Student: What is the target?

Tutor: It is an NADPH-dependent FMN reductase-like domain-containing protein from Actinomycetes. The site combines a largely hydrophobic loop with neighbouring helices that carry aromatic and charged side chains.

Student: Here is the target sequence: MALLGGSLRPGSASEAVLHLCAGLAAGYGARTTICTAATLDLPLYRPGALHRAPGARRLVETLRRADGLVIVTPTYHGGVSGLIKNALDHAEELAHDRPAYLDGKVVGVAAVGWSEHGAATAVTSLRTTVQSLRGWVAPMAVTFDATGVAALDVAEARAALRGDARLMRRLDILLGQVTDFADRYARARLAA

And the starting minibinder, 63 residues long: MTNEEKMALAYEYYEQAEKASGDERQDLAFKQWEVVLELVGDPEILEELKRVHDKMTNVLDQN

The two are predicted to dock like this:
Amino acid sequence: MALLGGSLRPGSASEAVLHLCAGLAAGYGARTTICTAATLDLPLYRPGALHRAPGARRLVETLRRADGLVIVTPTYHGGVSGLIKNALDHAEELAHDRPAYLDGKVVGVAAVGWSEHGAATAVTSLRTTVQSLRGWVAPMAVTFDATGVAALDVAEARAALRGDARLMRRLDILLGQVTDFADRYARARLAA
Amino acid sequence: MTNEEKMALAYEYYEQAEKASGDERQDLAFKQWEVVLELVGDPEILEELKRVHDKMTNVLDQN
Repeated sequence: MALLGGSLRPGSASEAVLHLCAGLAAGYGARTTICTAATLDLPLYRPGALHRAPGARRLVETLRRADGLVIVTPTYHGGVSGLIKNALDHAEELAHDRPAYLDGKVVGVAAVGWSEHGAATAVTSLRTTVQSLRGWVAPMAVTFDATGVAALDVAEARAALRGDARLMRRLDILLGQVTDFADRYARARLAA
Repeated sequence: MTNEEKMALAYEYYEQAEKASGDERQDLAFKQWEVVLELVGDPEILEELKRVHDKMTNVLDQN
């Protein structure tokens, strides 16, 4: 399972939520690769340039190998962050794979914002992008108002958010949907 | 229920969810997912399930 999220800001609430997802995924027995800002801070995607871009090559290989993804975006201007959108643009390198793009992969989506409405629009935008890449979007949509943890660093925010029963329940449902689909799809492919 | 009937049901839940909002949309999406999980586990229908999924994503992409 590949986990994509966070922002370039110190104390990213989306990164804190991503680490909570990693903990839940481990409870389902999933192995995770965590891609935060350090991994995702890449030049804008450029066709034909991958051979000169080792960070982009590592991201593309992470996407290729993953049976499932979880993406946690901050809400920027009612949509996904540029960081997350640029990461997903690198899925173009999978266009000629078999299966292509995100085909056969399940994707959980979550957004963190300063209001439920803004986070909901970001989830809708992210769902549209994943579906256009042929990914299966898990149906639990997780939105979160991060106002109460805005001043905390990632470790502090993660600790505070672990005590949020509603958030943790919704994240657990999401991770269950992602792992169940990924396991069933993998087994069916091997038996085929 | 046959796999063909299950695929029709999954598509019906998808269409209903697209017309709904709030809790009703989520309930329909969860019902669809339960059917999808049964179908994705059957190796005999994976290629047909992929075609149904492409149809749903193409509808969204076309506006």

How do they meet?

Tutor: Every structure and effect we discuss is computed rather than measured. The binder's second and third helices lie across the target's Arg134 to Met140 loop and the helix bearing Phe181 and Tyr185. Residues we number above 100 are the target's; the rest are the binder's. Each trial is compared with the baseline, the best design so far.

Student: Tell me whether p.Ala29Ile, p.Phe30Val and p.Trp33Arg affect binding.

Tutor: They seem to: predicted binding weakens sharply, and no reliable pose emerges. In the baseline's second helix, Ala29 grazes Pro139, Phe30 rests on Pro139, Met140 and Ile173, and Trp33 spans Val106, Trp136 to Pro139, Gln177 and Phe181. A charge in that greasy patch is plausibly costly, though the mutations aren't separated.

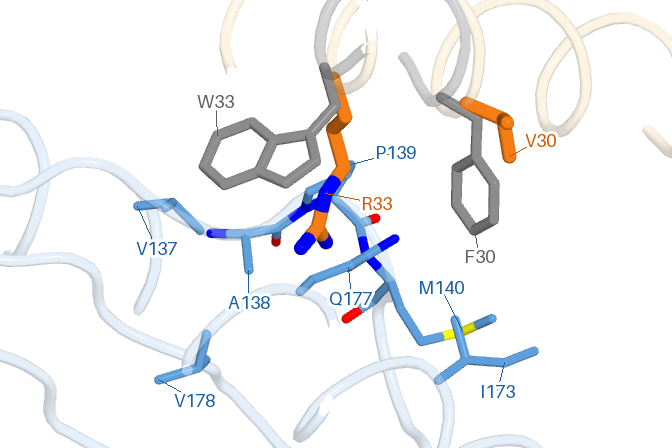
Binder p.Trp33Arg and p.Phe30Val, overlaid on the baseline pose near Pro139, Met140 and Gln177, with old side chains gray, new ones orange and target residues blue. The close-ups each come from a single predicted structure, whose polar contacts are dashed; the text counts only contacts that most of the models share.

Student: How do p.Leu37Tyr and p.Asp61Ala alter recognition?

Tutor: Predicted recognition worsens. Leu37, in the second helix, lies against Asp180, Phe181 and Arg184. Tyrosine keeps those contacts and hydrogen-bonds to the Gln177 backbone, but Trp33 loses Gln177, perhaps through crowding. Position 61 has no steady partner either way.

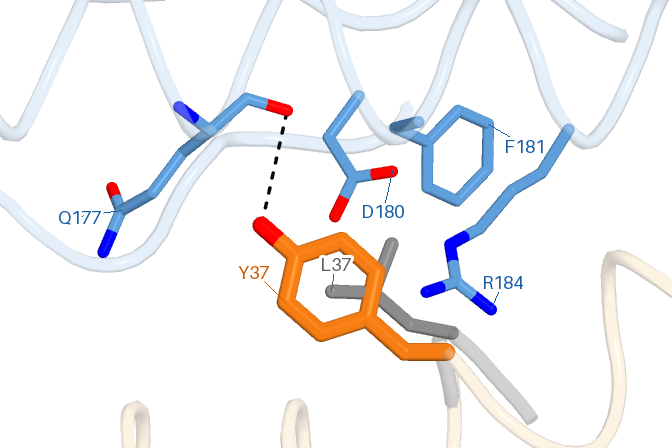
Binder p.Leu37Tyr beside Gln177, Asp180, Phe181 and Arg184.

Student: Are p.Phe30Ser, p.Glu38Asp and p.Asp42Glu worth making?

Tutor: Probably not; binding is predicted to fall. Serine only brushes Pro139, giving up phenylalanine's hydrophobic cover of Met140 and Ile173, which is the likeliest cost. Position 38 still skims Arg184, and loop position 42 loses a faint touch on Ala188.

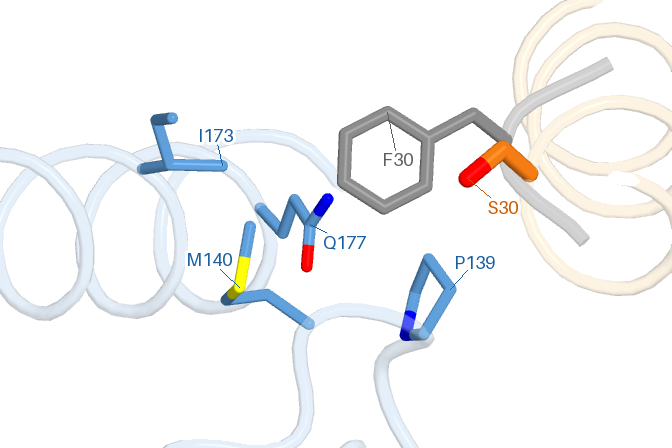
Binder p.Phe30Ser near Pro139, Met140 and Ile173.

Student: Does the variant with p.Gln26Arg, p.Gly41Leu and p.Asp61Ala bind less well than the baseline?

Tutor: Yes, far less well in the prediction, with no dependable pose. Gln26 lightly touches Met140 and Arg170, so arginine might meet repulsion. Gly41, near Arg184 and Ala188, sits in a loop that may need its flexibility.

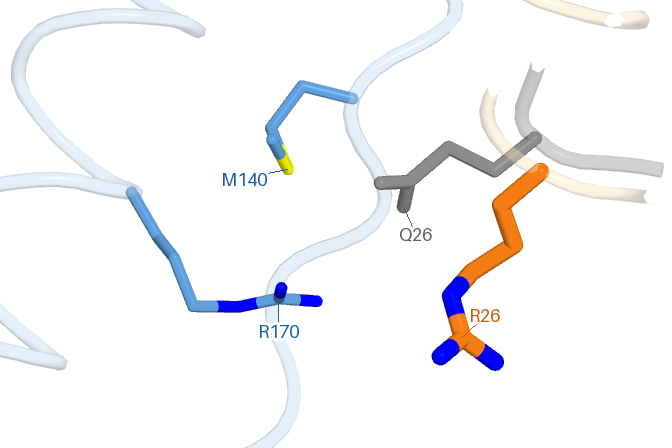
Binder p.Gln26Arg, overlaid on the baseline pose near Met140 and Arg170.

Student: Tell me whether p.Gln26Asp and p.Trp33Val change binding.

Tutor: Apparently so: predicted binding drops steeply, and the binder's placement becomes uncertain. Valine is hydrophobic but much smaller than tryptophan. Taken with the arginine variant, this suggests position 33 needs a broad ring, although Asp26 beside Met140 may contribute.

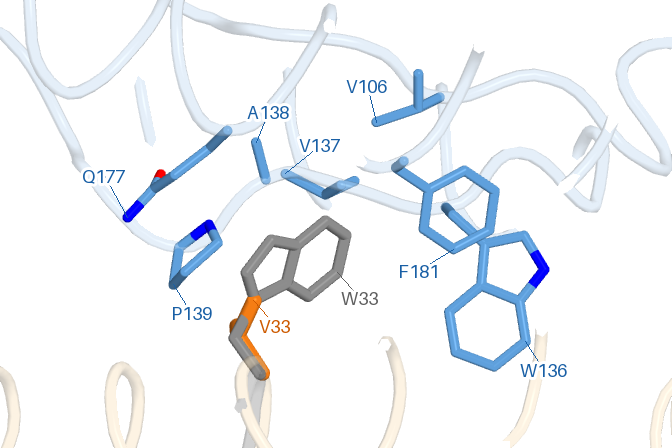
Binder p.Trp33Val, overlaid on the baseline pose among Val106, Trp136, Pro139 and Phe181.

Student: What do p.Leu37Glu and p.Thr57Phe do to recognition?

Tutor: It is predicted to get much worse. Glu37 forms a salt bridge with Arg184, but sits near the like-charged Asp180 and loses leucine's contact with Phe181. In the third helix, Phe57 keeps Gln131 and adds Trp136. The new contacts apparently don't repay the losses.

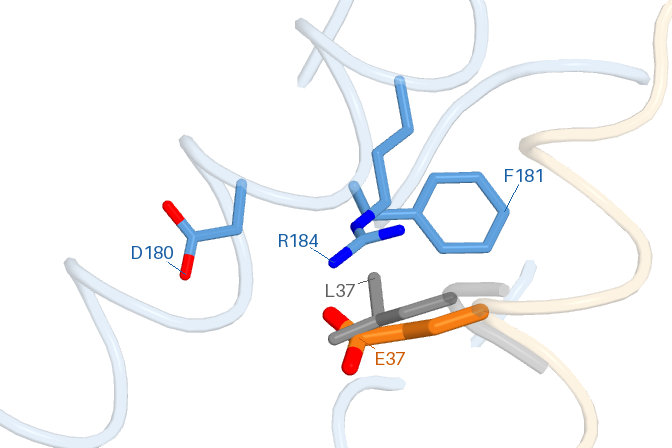
Binder p.Leu37Glu with Asp180, Phe181 and Arg184.

Student: I'm thinking about p.Ala29Lys, p.Leu37Asp and p.Leu46Ala. Worth it?

Tutor: Probably not; a large fall is predicted, without a trustworthy pose. Charges replace nonpolar residues near Pro139 and Phe181, while alanine shortens third-helix Leu46, which lies against Tyr185, Ala188 and Arg189. Any of these could be responsible.

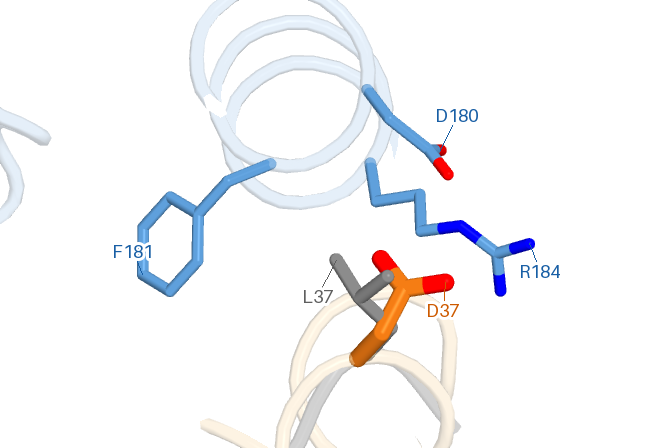
Binder p.Leu37Asp, overlaid on the baseline pose beside Asp180, Phe181 and Arg184.

Student: Does the p.Glu38Arg and p.Val40Ala variant bind less well?

Tutor: Yes, less well, as modelled. Loop residue Val40 nestles against Phe181, Arg184 and Tyr185, whereas alanine reaches only Phe181. Arg38 also loses glutamate's slight contact with Arg184. The smaller nonpolar surface at 40 is a reasonable suspect.

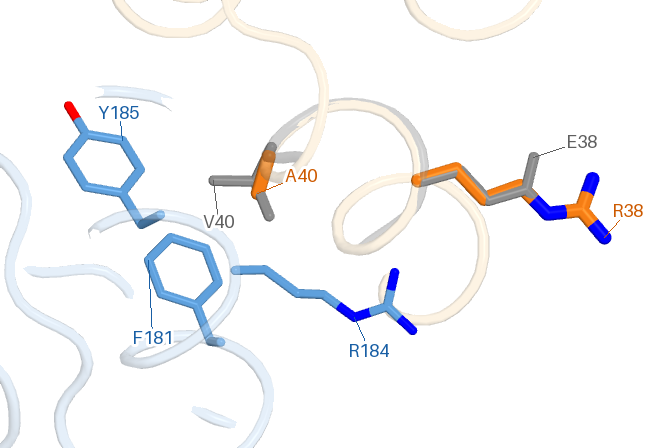
Binder p.Val40Ala and p.Glu38Arg near Phe181, Arg184 and Tyr185.

Student: Tell me whether p.Leu37Glu with p.Leu46Ile affects binding.

Tutor: It seems to: computed binding weakens greatly. This time Glu37 sits near Asp180 with neither packing nor a salt bridge, and Val36 loses Phe181. Ile46 keeps Tyr185 and Ala188 but lets go of Arg189, which pairs with Glu47. An acid at 37 again looks unsuitable.

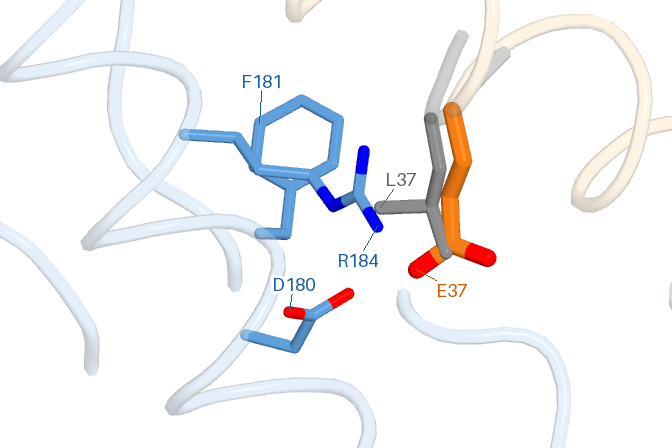
Binder p.Leu37Glu near Asp180, Phe181 and Arg184.

Student: How do p.Lys50Asp and p.Leu60Phe alter recognition?

Tutor: Predicted recognition is about unchanged, so the baseline stays. In the third helix, Lys50's salt bridge with Asp103 gives way to a like-charge pairing, but Asp50 packs against Tyr185 and hydrogen-bonds to it, perhaps compensating. Neither residue at 60 makes steady contact.

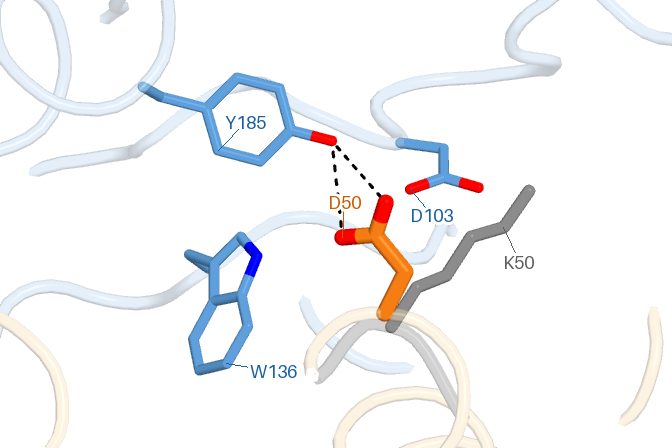
Binder p.Lys50Asp with Asp103, Trp136 and Tyr185.

Student: Would p.Ala29Ile and p.Leu49Ile be worthwhile?

Tutor: Probably not; weaker binding is expected. Ile29 meets Pro139 more fully, and third-helix position 49 still touches Trp136, but Val40 loses Arg184 and Tyr185. Isoleucine branches close to the backbone, which might disturb how the helices sit.

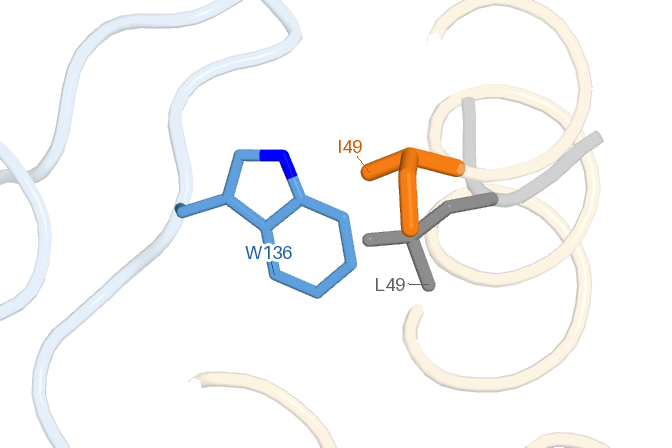
Binder p.Leu49Ile beside Trp136.

Student: Does the variant with p.Leu37Asp, p.Pro43Val and p.His53Val bind less well?

Tutor: Yes, predicted binding is far weaker, and no pose is convincing. Besides bringing an acid near Asp180, it replaces the loop proline lying on Ala188, Ala191 and Ala192. It also removes His53, which covers Arg134 to Trp136 and hydrogen-bonds to the Gly135 backbone, something valine's side chain cannot do.

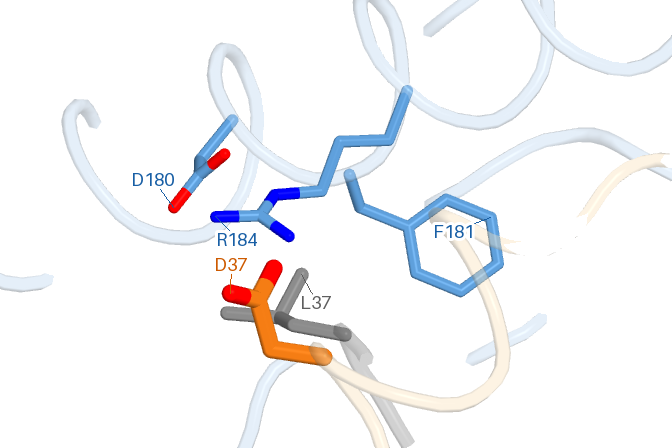
Binder p.Leu37Asp, superposed on the baseline pose near Asp180, Phe181 and Arg184.

Student: Tell me whether p.Leu37Tyr plus p.Leu49Met affects binding.

Tutor: It seems to: predicted binding falls heavily, leaving the pose unresolved. Tyr37 did less harm in its earlier pairing, so replacing Leu49 against Trp136 may add to the damage, though that is only an inference.

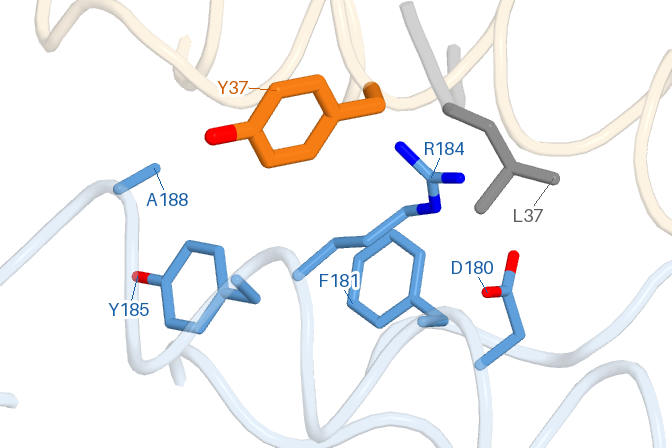
Binder p.Leu37Tyr with Asp180, Phe181, Arg184 and Tyr185.

Student: How do p.Gln26Asn, p.Ala29Val and p.Leu49Ile change recognition?

Tutor: It worsens greatly in the prediction. Asn26 loses its light hold on Met140 and Arg170, while Val29 touches Pro139 and Ile49 keeps Trp136. Elsewhere, Trp33 loses Trp136 and Val40 loses Arg184. Branched residues at 29 and 49 may again unsettle the fit, but the contacts don't fully explain so large a drop.

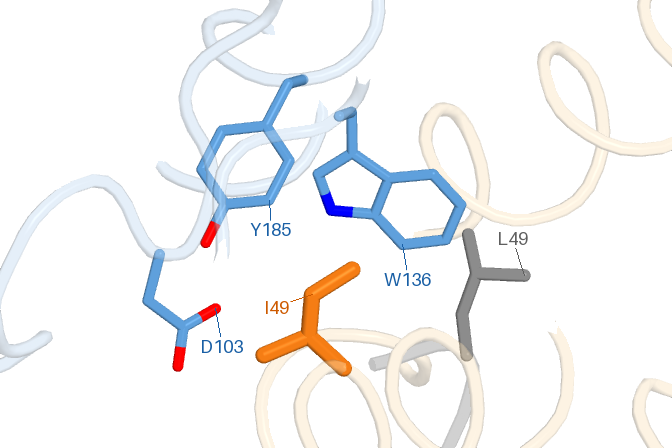
Binder p.Leu49Ile near Asp103, Trp136 and Tyr185, with the baseline binder overlaid on the new pose.

Student: What about p.Asp54Asn, p.Thr57Asp and p.Asp61Ser? Worth it?

Tutor: Probably not; a fall in binding is predicted. Along the third helix, Asp57 touches Gln131 as threonine does, and positions 54 and 61 still have no steady partners. Lys50 loses its packing against Asp103, but the contacts reveal little else.

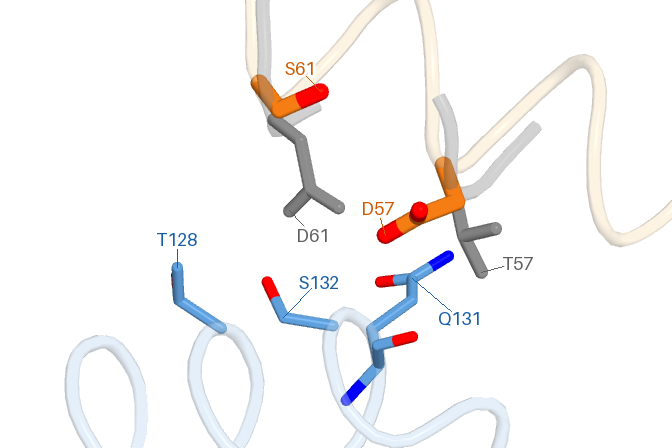
Binder p.Thr57Asp and p.Asp61Ser near Thr128, Gln131 and Ser132.

Student: With only p.Thr57Asp and p.Asp61Ser, does it bind less well than the baseline?

Tutor: Yes, it is predicted to bind less well, so the loss doesn't require Asn54. The contacts are essentially unchanged and offer no explanation. One possibility is that a charge at 57 is costly to shield from water.

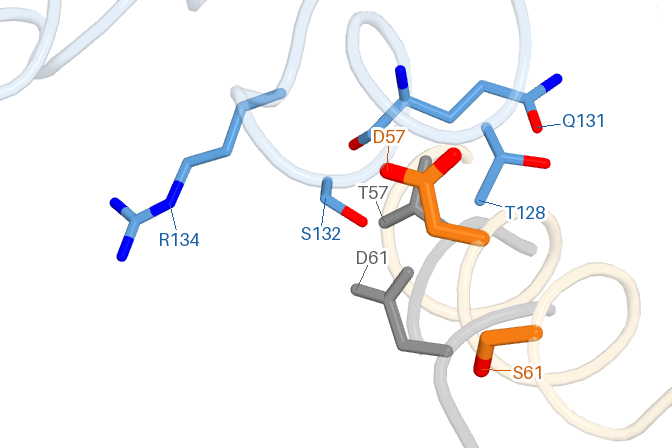
Binder p.Thr57Asp and p.Asp61Ser with Thr128, Gln131, Ser132 and Arg134.

Student: Tell me whether p.Gln26Leu and p.Asp54Asn affect binding.

Tutor: They seem to: predicted binding improves, and both enter the baseline. Leu26 settles on Met140, which glutamine only grazes, and Asn54 contacts Arg134 as His53 releases it. A nonpolar partner plausibly suits methionine better than the polar ones tried at 26, though neither mutation is tested alone.

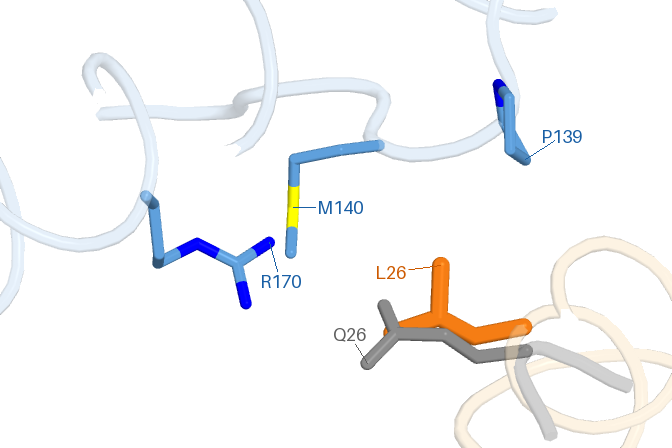
Binder p.Gln26Leu near Pro139, Met140 and Arg170.

Student: On that baseline, how do p.Phe30Leu, p.Leu46Met and p.Asp61Ser alter recognition?

Tutor: Predicted recognition improves greatly, and all are kept. The pose shifts. Leu30 retains only Pro139, Met46 trades Ala188 and Arg189 for Trp136 while keeping Tyr185, and the previously unengaged position 61 hydrogen-bonds to Arg127. Lys50 and His53 gain hydrogen bonds to the backbones of Arg134 and Val137. Trp33 loses Trp136 and Val137, and Arg25 moves away from the like-charged Arg127. Since Ser61 also appears in variants that fare worse, the gain may depend on the combination reseating the third helix.

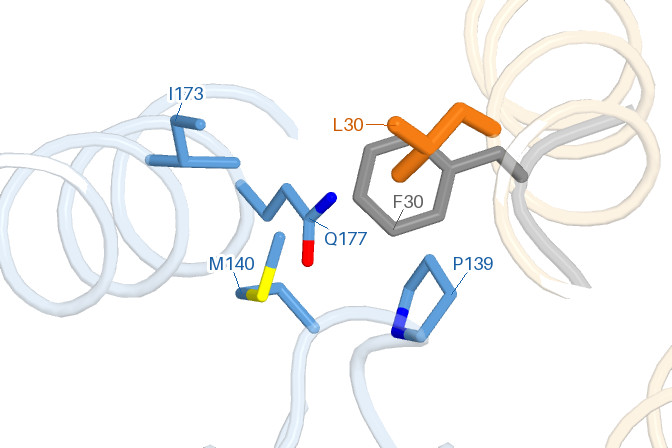
Binder p.Phe30Leu near Pro139, Met140, Ile173 and Gln177.

Student: Which design is best overall?

Tutor: That one, carrying p.Gln26Leu, p.Phe30Leu, p.Leu46Met, p.Asp54Asn and p.Asp61Ser. Its interface is confidently modelled, and it is predicted to bind far better than the start.

Its sequence is: MTNEEKMALAYEYYEQAEKASGDERLDLALKQWEVVLELVGDPEIMEELKRVHNKMTNVLSQN

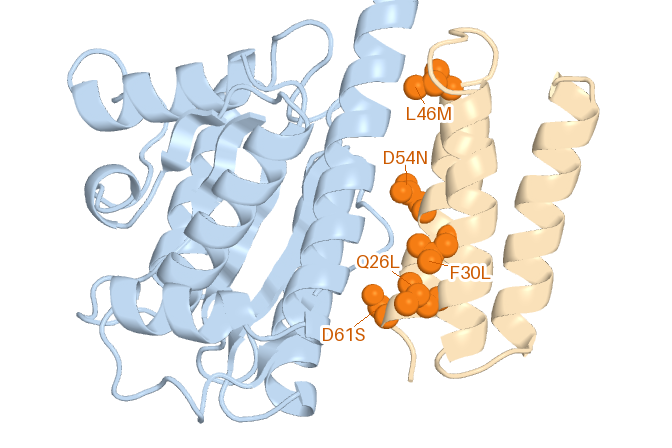
The whole final complex, with the target pale blue, the binder pale orange and side chains that differ from the start as orange spheres.

Student: So what does this target want from a binder?

Tutor: The predictions favor a hydrophobic core: a broad aromatic at 33 against Val106, Pro139 and Phe181, leucine at 37 and valines at 36 and 40 around Phe181, and leucines at 26 and 30 on Met140 and Pro139. Met46 and Leu49 supply nonpolar cover for Trp136.

Along the third helix, they favor polar partners: Lys50 and His53 for the target loop's backbone, Asn54, Thr57 and Asn58 around Gln131, and Ser61 for Arg127.

They disfavor acids or tyrosine at 37, charge at 33, shrinking 33 or 40, serine at 30, aspartate at 57, and branched residues at 29 together with 49. Because mutations come in groups, each preference remains an inference.